# Mutating an antibody Fv against a FeoA-like protein

The target was the ferrous iron transporter FeoA-like domain-containing protein from Bacillota.

Target sequence: MPLSMCQIGSTVILKDFMLSPELINRLYCLGMIKGAFIKVISVEYNGPMTIELLGSKIALGYDIISNIQVVTSKYHS

Starting Fv, with heavy (H:) and light (L:) chains each numbered sequentially: VH: QVQLVQSGAEVKKPGASVKVSCKAFGYTSDPYIIHWVRQAPGQGLEWVGWIVNTDDFTNYAQKFQGRVTMTRDTSISTAYMELSRLRSDDTAVYYCARVSSDTNASDIWGQGTMVTVSS VL: DIQMTQSPSSVSASVGDRVTIACRASESVFKLLNWYQQRPGKAPQLLIYAASNLHSGVPSRFSGSGSGTDFTLTINSLQPEDFATYYCQQFFSEPYTFGGGTKLEIK

The predicted pose of the binder on its target:
Amino acid sequence: MPLSMCQIGSTVILKDFMLSPELINRLYCLGMIKGAFIKVISVEYNGPMTIELLGSKIALGYDIISNIQVVTSKYHS
Amino acid sequence: QVQLVQSGAEVKKPGASVKVSCKAFGYTSDPYIIHWVRQAPGQGLEWVGWIVNTDDFTNYAQKFQGRVTMTRDTSISTAYMELSRLRSDDTAVYYCARVSSDTNASDIWGQGTMVTVSS
Amino acid sequence: DIQMTQSPSSVSASVGDRVTIACRASESVFKLLNWYQQRPGKAPQLLIYAASNLHSGVPSRFSGSGSGTDFTLTINSLQPEDFATYYCQQFFSEPYTFGGGTKLEIK
């Protein structure tokens, strides 16, 4: 599911990107790799999301978070 | 916290397959990742791959791609690693280890499963 | 693949000594470097995560430092239970490679 659809307070696992290679490389330098844990801290209406990654808070724009796929705690059949 | 208990030792012939289980005891509401790491006798640690505990999301070291399959049964909190077309240099202790959001590291390890491949 | 080089491969020391173990990555892993202790016949145990953070229950005589490619594990005032093999692991890029290990032996 897209990161943009995750609830505040949830912890999710980064699965994949649908972004340009240049942007993906920038996100990699912040520790956003496949299998990374992302905690959703806050979400602004039609605006950015603040996440926690490796103990740091990062603000990401909607165009980024809508193109990041994550795994949640719920089982998928 | 989570405790990991692995299936017992196995002796296999070359060309066979082995399936090792890793059962998690305790619980957490957050997702975690089960890593598989092996250690040949007298040797260092080698990363094999991982699987998410709640999804079929897997990643394998290229060396094992095509021979390893990692699966899970969420209803019994168990992860599996199956290694096929075994050869003598696959003889090792196979560990499962948990990676969680608390550390982003292998912070809980199973006891290990010895897999011996001999003619 | 990122190669992890540990040095020394073994070290002989006495209780009370200070020991320093080095780990070098073939390319930057930033701070995504973990240290593990493995006692003979046992599974590895996490000591240090993210280069410098002590895992819960690890004695304060253990410390980690470094970033990028060069990392150090330091053990101050060795205790009898510290004689084991130590591994670093980069956690930046798959495969998550380990160093070759450093065996710490009693002199």

All structures were computer models, and all effects on binding were predicted from them rather than measured.

## H:D55L + H:F57I + L:Y96G

The first candidate, H:D55L + H:F57I + L:Y96G, ranked far lower than the starting design. In CDR-H2, H:D55 had formed a salt bridge with target K15 and rested against V71, while H:F57 lay against target K15 and K34. L:Y96 in CDR-L3 had grazed target I33 and K34. The mutant could not be placed reliably on the target. Losing a charge and two aromatic rings may have left the lysines without suitable partners, but no single mutation could be blamed.

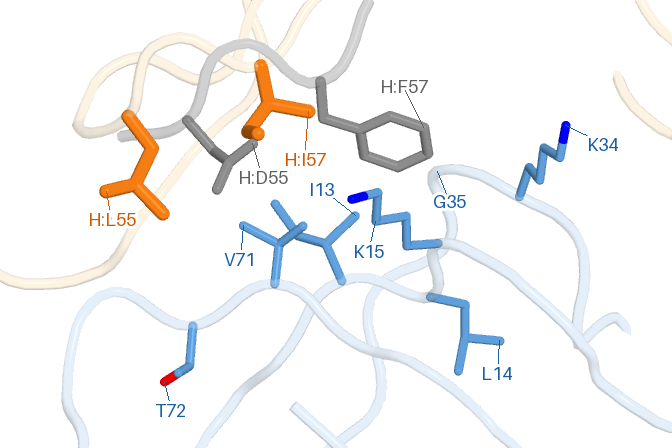
H:F57I and H:D55L near target K15, K34 and V71, with old side chains gray, new ones orange and target residues blue. Throughout, dashed lines are the polar contacts of just the one model drawn; the discussion ignores those that don't recur across predictions.

## L:F92L

L:F92L was predicted to be harmless, but offered no gain and was not kept. This CDR-L3 phenylalanine had leaned on Y28 in a target helix. Leucine only brushed target I33, and L:L32 lost its contact with target L54. The similar ranking suggested that the aromatic pairing was dispensable.

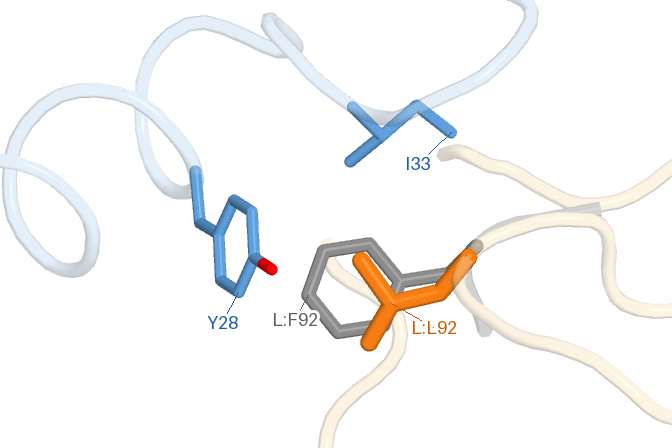
L:F92L beside target Y28 and I33.

## H:V52M

H:V52M was predicted to weaken binding greatly. The CDR-H2 valine had sat against I13 on a target strand, whereas the methionine variant had no dependable bound arrangement. Both residues are hydrophobic, so shape was the likelier problem: a longer chain may not fit where compact valine did.

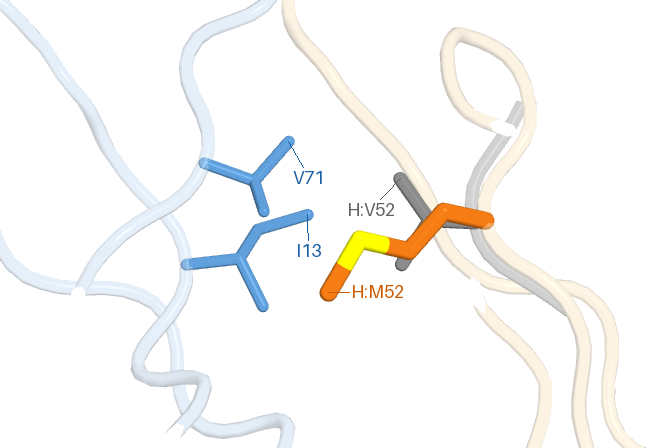
H:V52M with target I13 and V71.

## H:D55E

With H:D55E, the ranking hardly moved, and the starting design was retained. Glutamate reproduced both the salt bridge to target K15 and the contact with V71. The site apparently tolerated an extra methylene group when the negative charge was preserved.

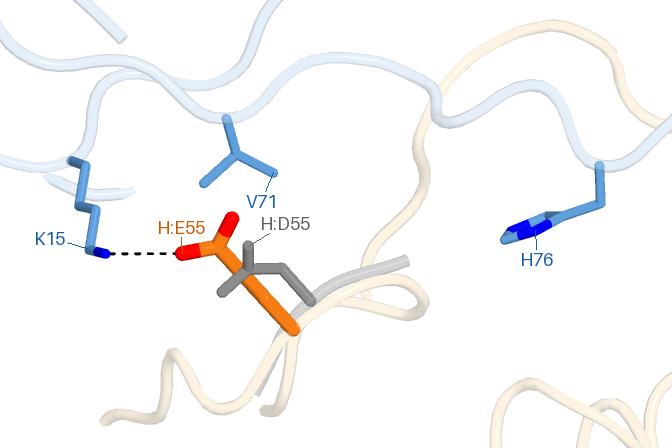
H:D55E near target K15, V71 and H76.

## H:D55L + H:S100L + L:F92I

The combination H:D55L + H:S100L + L:F92I was expected to reduce affinity sharply. It removed the acid paired with target K15, enlarged a CDR-H3 serine that skimmed target F37, and replaced the ring beside target Y28. The modelled complex was too uncertain to reveal new contacts. Both candidates containing H:D55L had now fared badly, which cast suspicion on that mutation without isolating it.

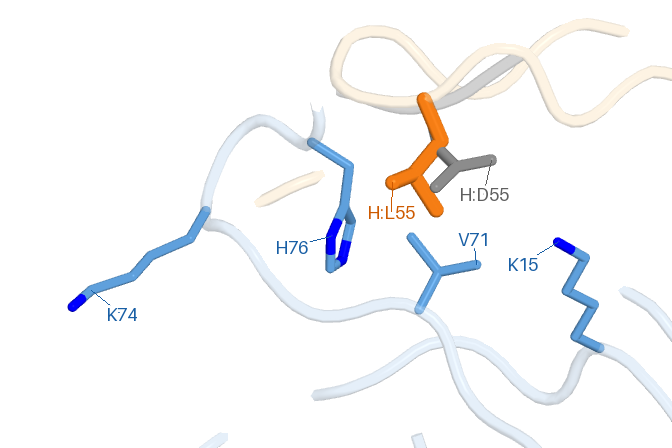
H:D55L overlaid on the earlier design's pose, near target K15, V71, K74 and H76.

## H:P31I

H:P31I ranked higher than the starting design and became the best design so far. In CDR-H1, proline had contacted target T11, I13 and S73. Isoleucine kept these partners and also reached V71 and T72. Its larger, branched side chain probably covered more of the nonpolar strand surface formed by target I13 and V71.

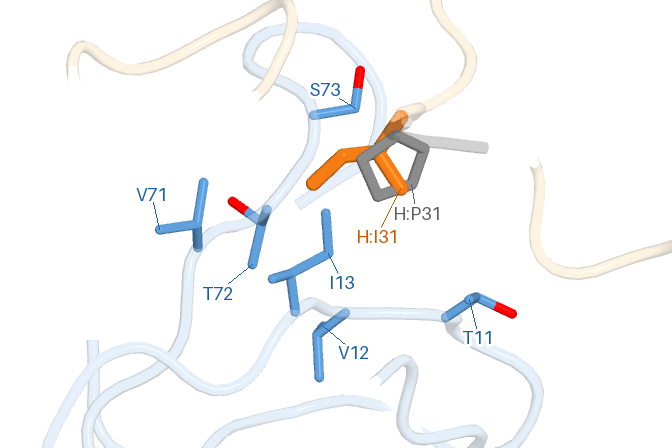
H:P31I among target T11, I13, V71, T72 and S73.

## H:N104Q + L:V29I + L:P95Q

Added to that design, H:N104Q + L:V29I + L:P95Q was predicted to strengthen binding, and all three mutations were carried forward. H:N104 in CDR-H3 had made only glancing contact with target F37 and L54. Glutamine settled against both and formed a hydrogen bond to the F37 backbone, plausibly because its amide reaches farther.

Neither light-chain position contacted the target consistently, before or after. H:N104Q therefore offered the most visible explanation, although the other mutations might have contributed through loop shape.

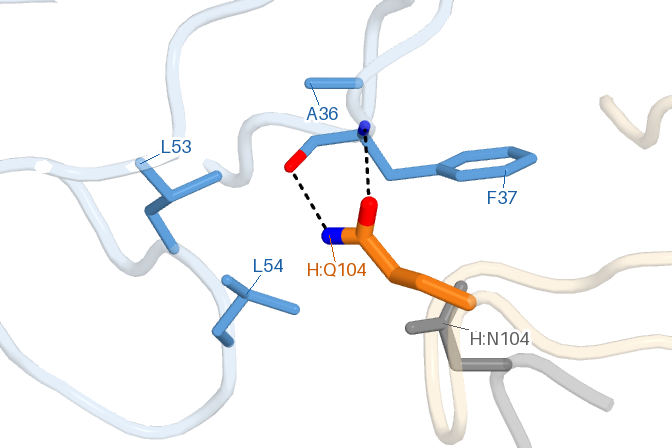
H:N104Q with target A36, F37, L53 and L54.

## H:I33N + H:F57L + H:S101G

The candidate H:I33N + H:F57L + H:S101G ranked far worse than the best design so far. H:I33 in CDR-H1 had covered target I13, G35 and F37. Asparagine retained F37 and hydrogen-bonded to the G35 backbone, but lost I13. H:F57, which by now met target I13, K15 and V71, gave way to a leucine that exchanged I13 for K34. Glycine at H:101 loosened the contact with target F37.

Elsewhere, H:W50 gained a contact with target K34, and H:T58 and L:E94 gained hydrogen bonds to it. The new interactions apparently could not compensate for poorer coverage of hydrophobic I13 and F37 on the target.

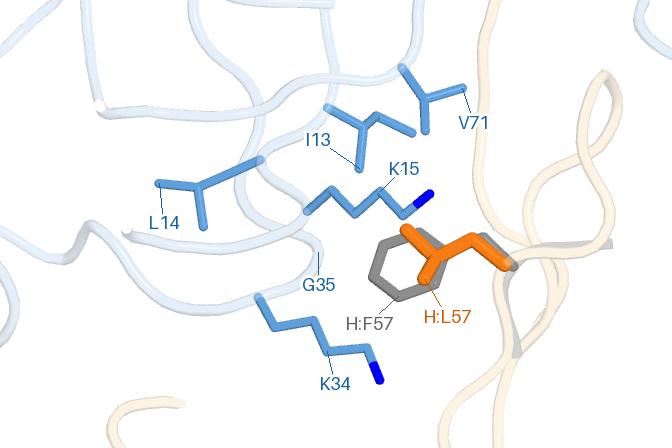
H:F57L near target I13, K15, K34 and V71.

## H:I31V

Shortening the CDR-H1 isoleucine through H:I31V was predicted to be harmful, so isoleucine stayed. Valine held on to target I13 but no longer engaged T11, V71, T72 or S73. Because both residues are nonpolar and beta-branched, this comparison suggested that reach mattered at this position.

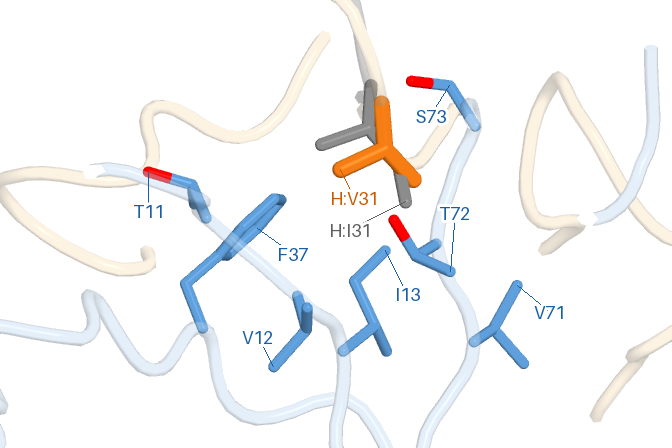
H:I31V with target T11, I13, V71, T72 and S73.

## L:F30Y

L:F30Y left predicted binding essentially unchanged and was not adopted. Either ring in CDR-L1 rested on C29 in a target helix, and the added hydroxyl seemed to find no useful partner.

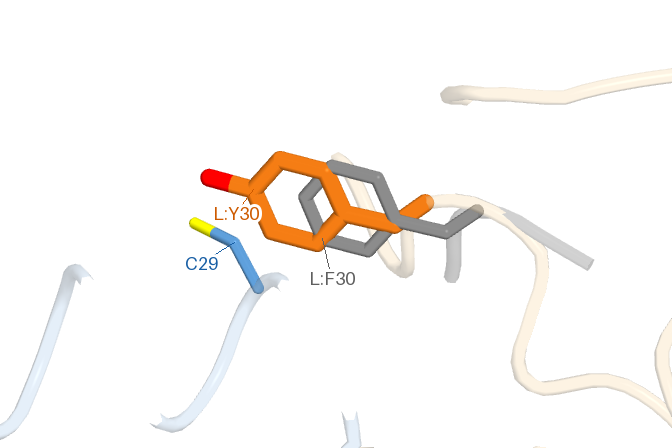
L:F30Y beside target C29.

## H:D30T

H:D30T ranked about level with the best design so far and was also set aside. The CDR-H1 aspartate had grazed target S73, while threonine made no lasting contact. H:T54 gained a contact with target Y75, without evident benefit. The charge at this peripheral position appeared to matter little.

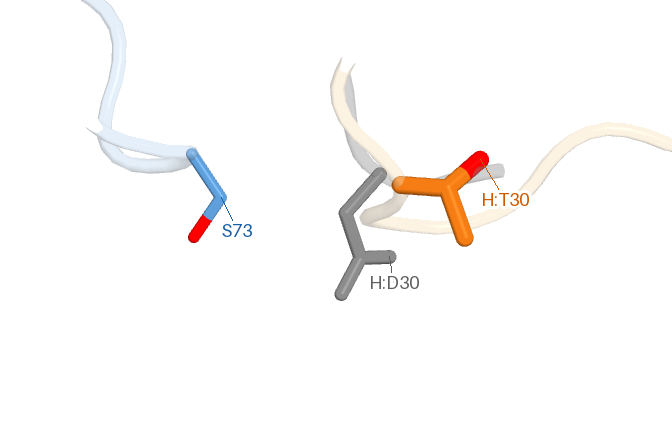
H:D30T beside target S73.

## H:Y32P

A large loss of affinity was expected from H:Y32P. The tyrosine had only lightly touched target F37, and proline had no steady partner, but neighbouring H:I31 also lost its contact with target V71. Proline restricts backbone geometry and lacks an amide hydrogen, so it may have distorted CDR-H1. Alternatively, the tyrosine ring may have been supporting the loop.

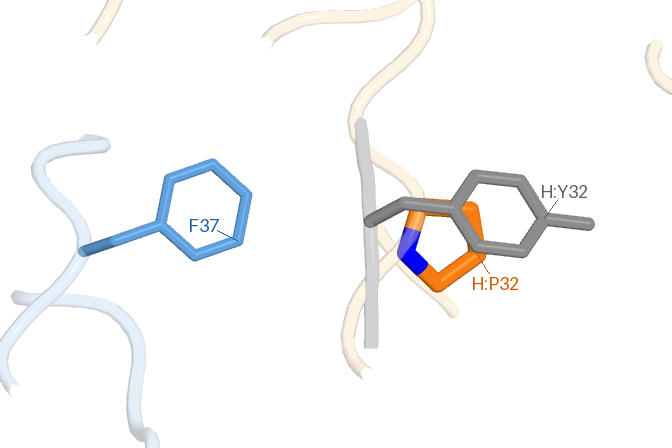
H:Y32P beside target F37.

## H:I33F + H:T54G + L:E94Y

H:I33F + H:T54G + L:E94Y ranked lower than the best design so far. Phenylalanine met target I13, G35 and F37, as isoleucine had. Glycine, however, gave up the hydrogen bond from H:T54 to the target T72 backbone, and tyrosine replaced the salt bridge between L:E94 and target K34 with simple packing.

Nearby, H:I31 lost target V71 and T72, and H:W50 lost target G35. These losses, together with the missing polar links, probably outweighed a new hydrogen bond from H:Q104 to the target G35 backbone and new light-chain contacts with target Y28 and I33. The mutations' individual effects remained unresolved.

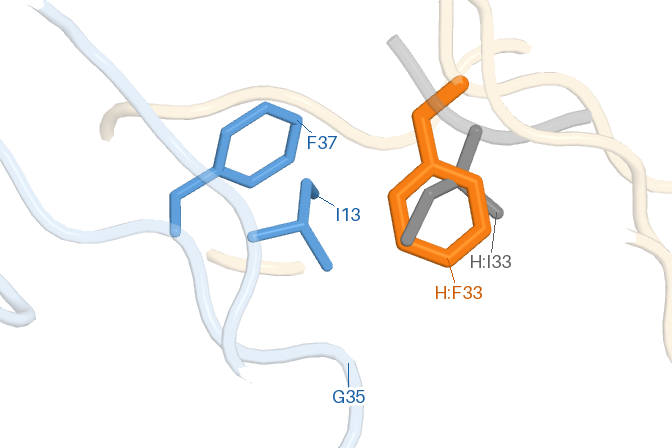
H:I33F with target I13, G35 and F37.

## L:S93G

L:S93G was expected to enhance affinity and was incorporated into the best design so far. Neither serine nor glycine at this CDR-L3 position steadily touched the target, so the contacts did not explain the gain. Glycine permits unusual backbone angles and may have eased the loop's conformation.

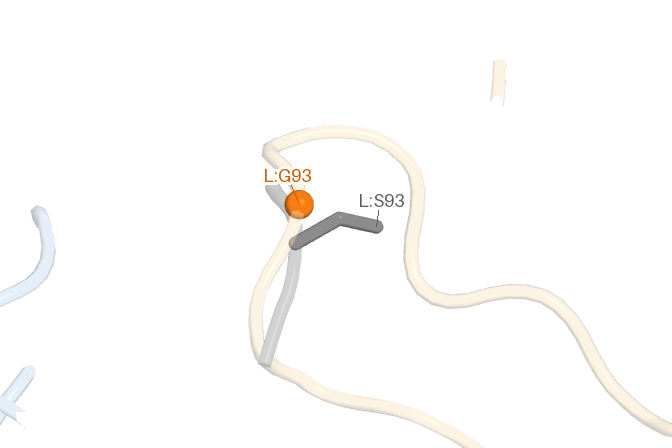
L:S93G, with no target residue close enough to be drawn.

## H:I31W + H:I33M + H:S100V

Together, H:I31W + H:I33M + H:S100V were predicted to weaken binding substantially, and they were discarded. Tryptophan kept most of the partners of H:I31 but lost target T11. Methionine retained target G35 and F37 but lost I13, and valine at H:100 merely skimmed F37, as serine had.

Although H:W50 gained target K34, H:T54 lost its hydrogen bond to target T72 and its contact with S73, and framework residue H:T74 parted from target Y75. The altered bulk and shape of CDR-H1 may have displaced the heavy chain from this target loop, though none of these mutations was tested alone.

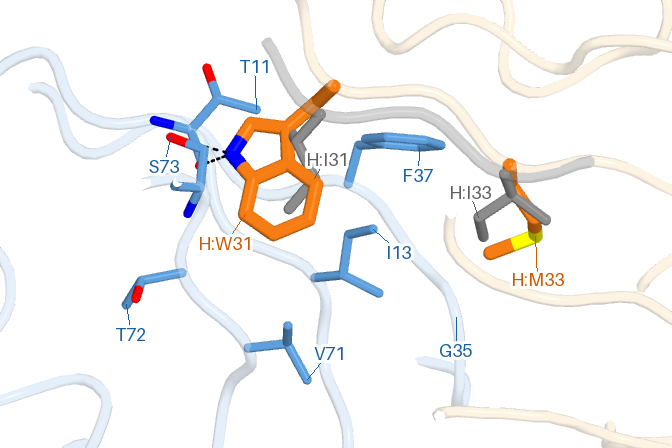
H:I31W and H:I33M among target T11, I13, G35, F37, V71 and T72.

## The final design

The best design overall carried H:P31I + H:N104Q + L:V29I + L:S93G + L:P95Q. It ranked far higher than the starting design, and its interface was predicted with moderate confidence.

Final sequence: VH: QVQLVQSGAEVKKPGASVKVSCKAFGYTSDIYIIHWVRQAPGQGLEWVGWIVNTDDFTNYAQKFQGRVTMTRDTSISTAYMELSRLRSDDTAVYYCARVSSDTQASDIWGQGTMVTVSS VL: DIQMTQSPSSVSASVGDRVTIACRASESIFKLLNWYQQRPGKAPQLLIYAASNLHSGVPSRFSGSGSGTDFTLTINSLQPEDFATYYCQQFFGEQYTFGGGTKLEIK

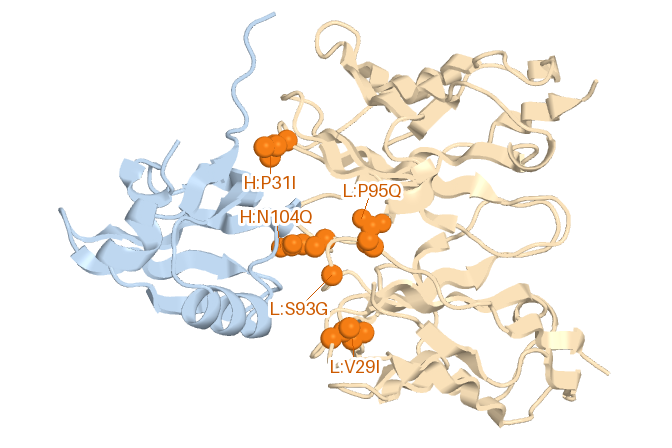
The whole final complex, with the target pale blue, the binder pale orange and side chains that differ from the start as orange spheres.

## What the predictions favored

The predictions favored well-fitted hydrophobic side chains over the target's strand residues I13, F37 and V71. Isoleucine was the best residue tried at H:31, accompanied by isoleucine at H:33, compact valine at H:52 and phenylalanine at H:57. H:V99 and H:S101 added coverage of target F37, while H:W50 lay against target G35.

Around this patch, the preferred design used polar groups to reach the target backbone: H:T54 at T72, H:Q104 at F37 and L:Y96 at K34. Acidic L:E94 paired with target K34. Either acid was tolerated at H:55, although the final model showed H:D55 against target V71 without the original K15 salt bridge. Glycine was favored at L:93, while H:30, L:30 and L:92 accepted the substitutions tried.

The clearest changes to avoid were shortening H:I31 to valine, lengthening H:V52 to methionine and placing proline at H:32. Less directly, the combined mutations argued against tryptophan at H:31, replacing H:I33 or H:F57, and stripping the polar groups from H:T54, H:D55 or L:E94.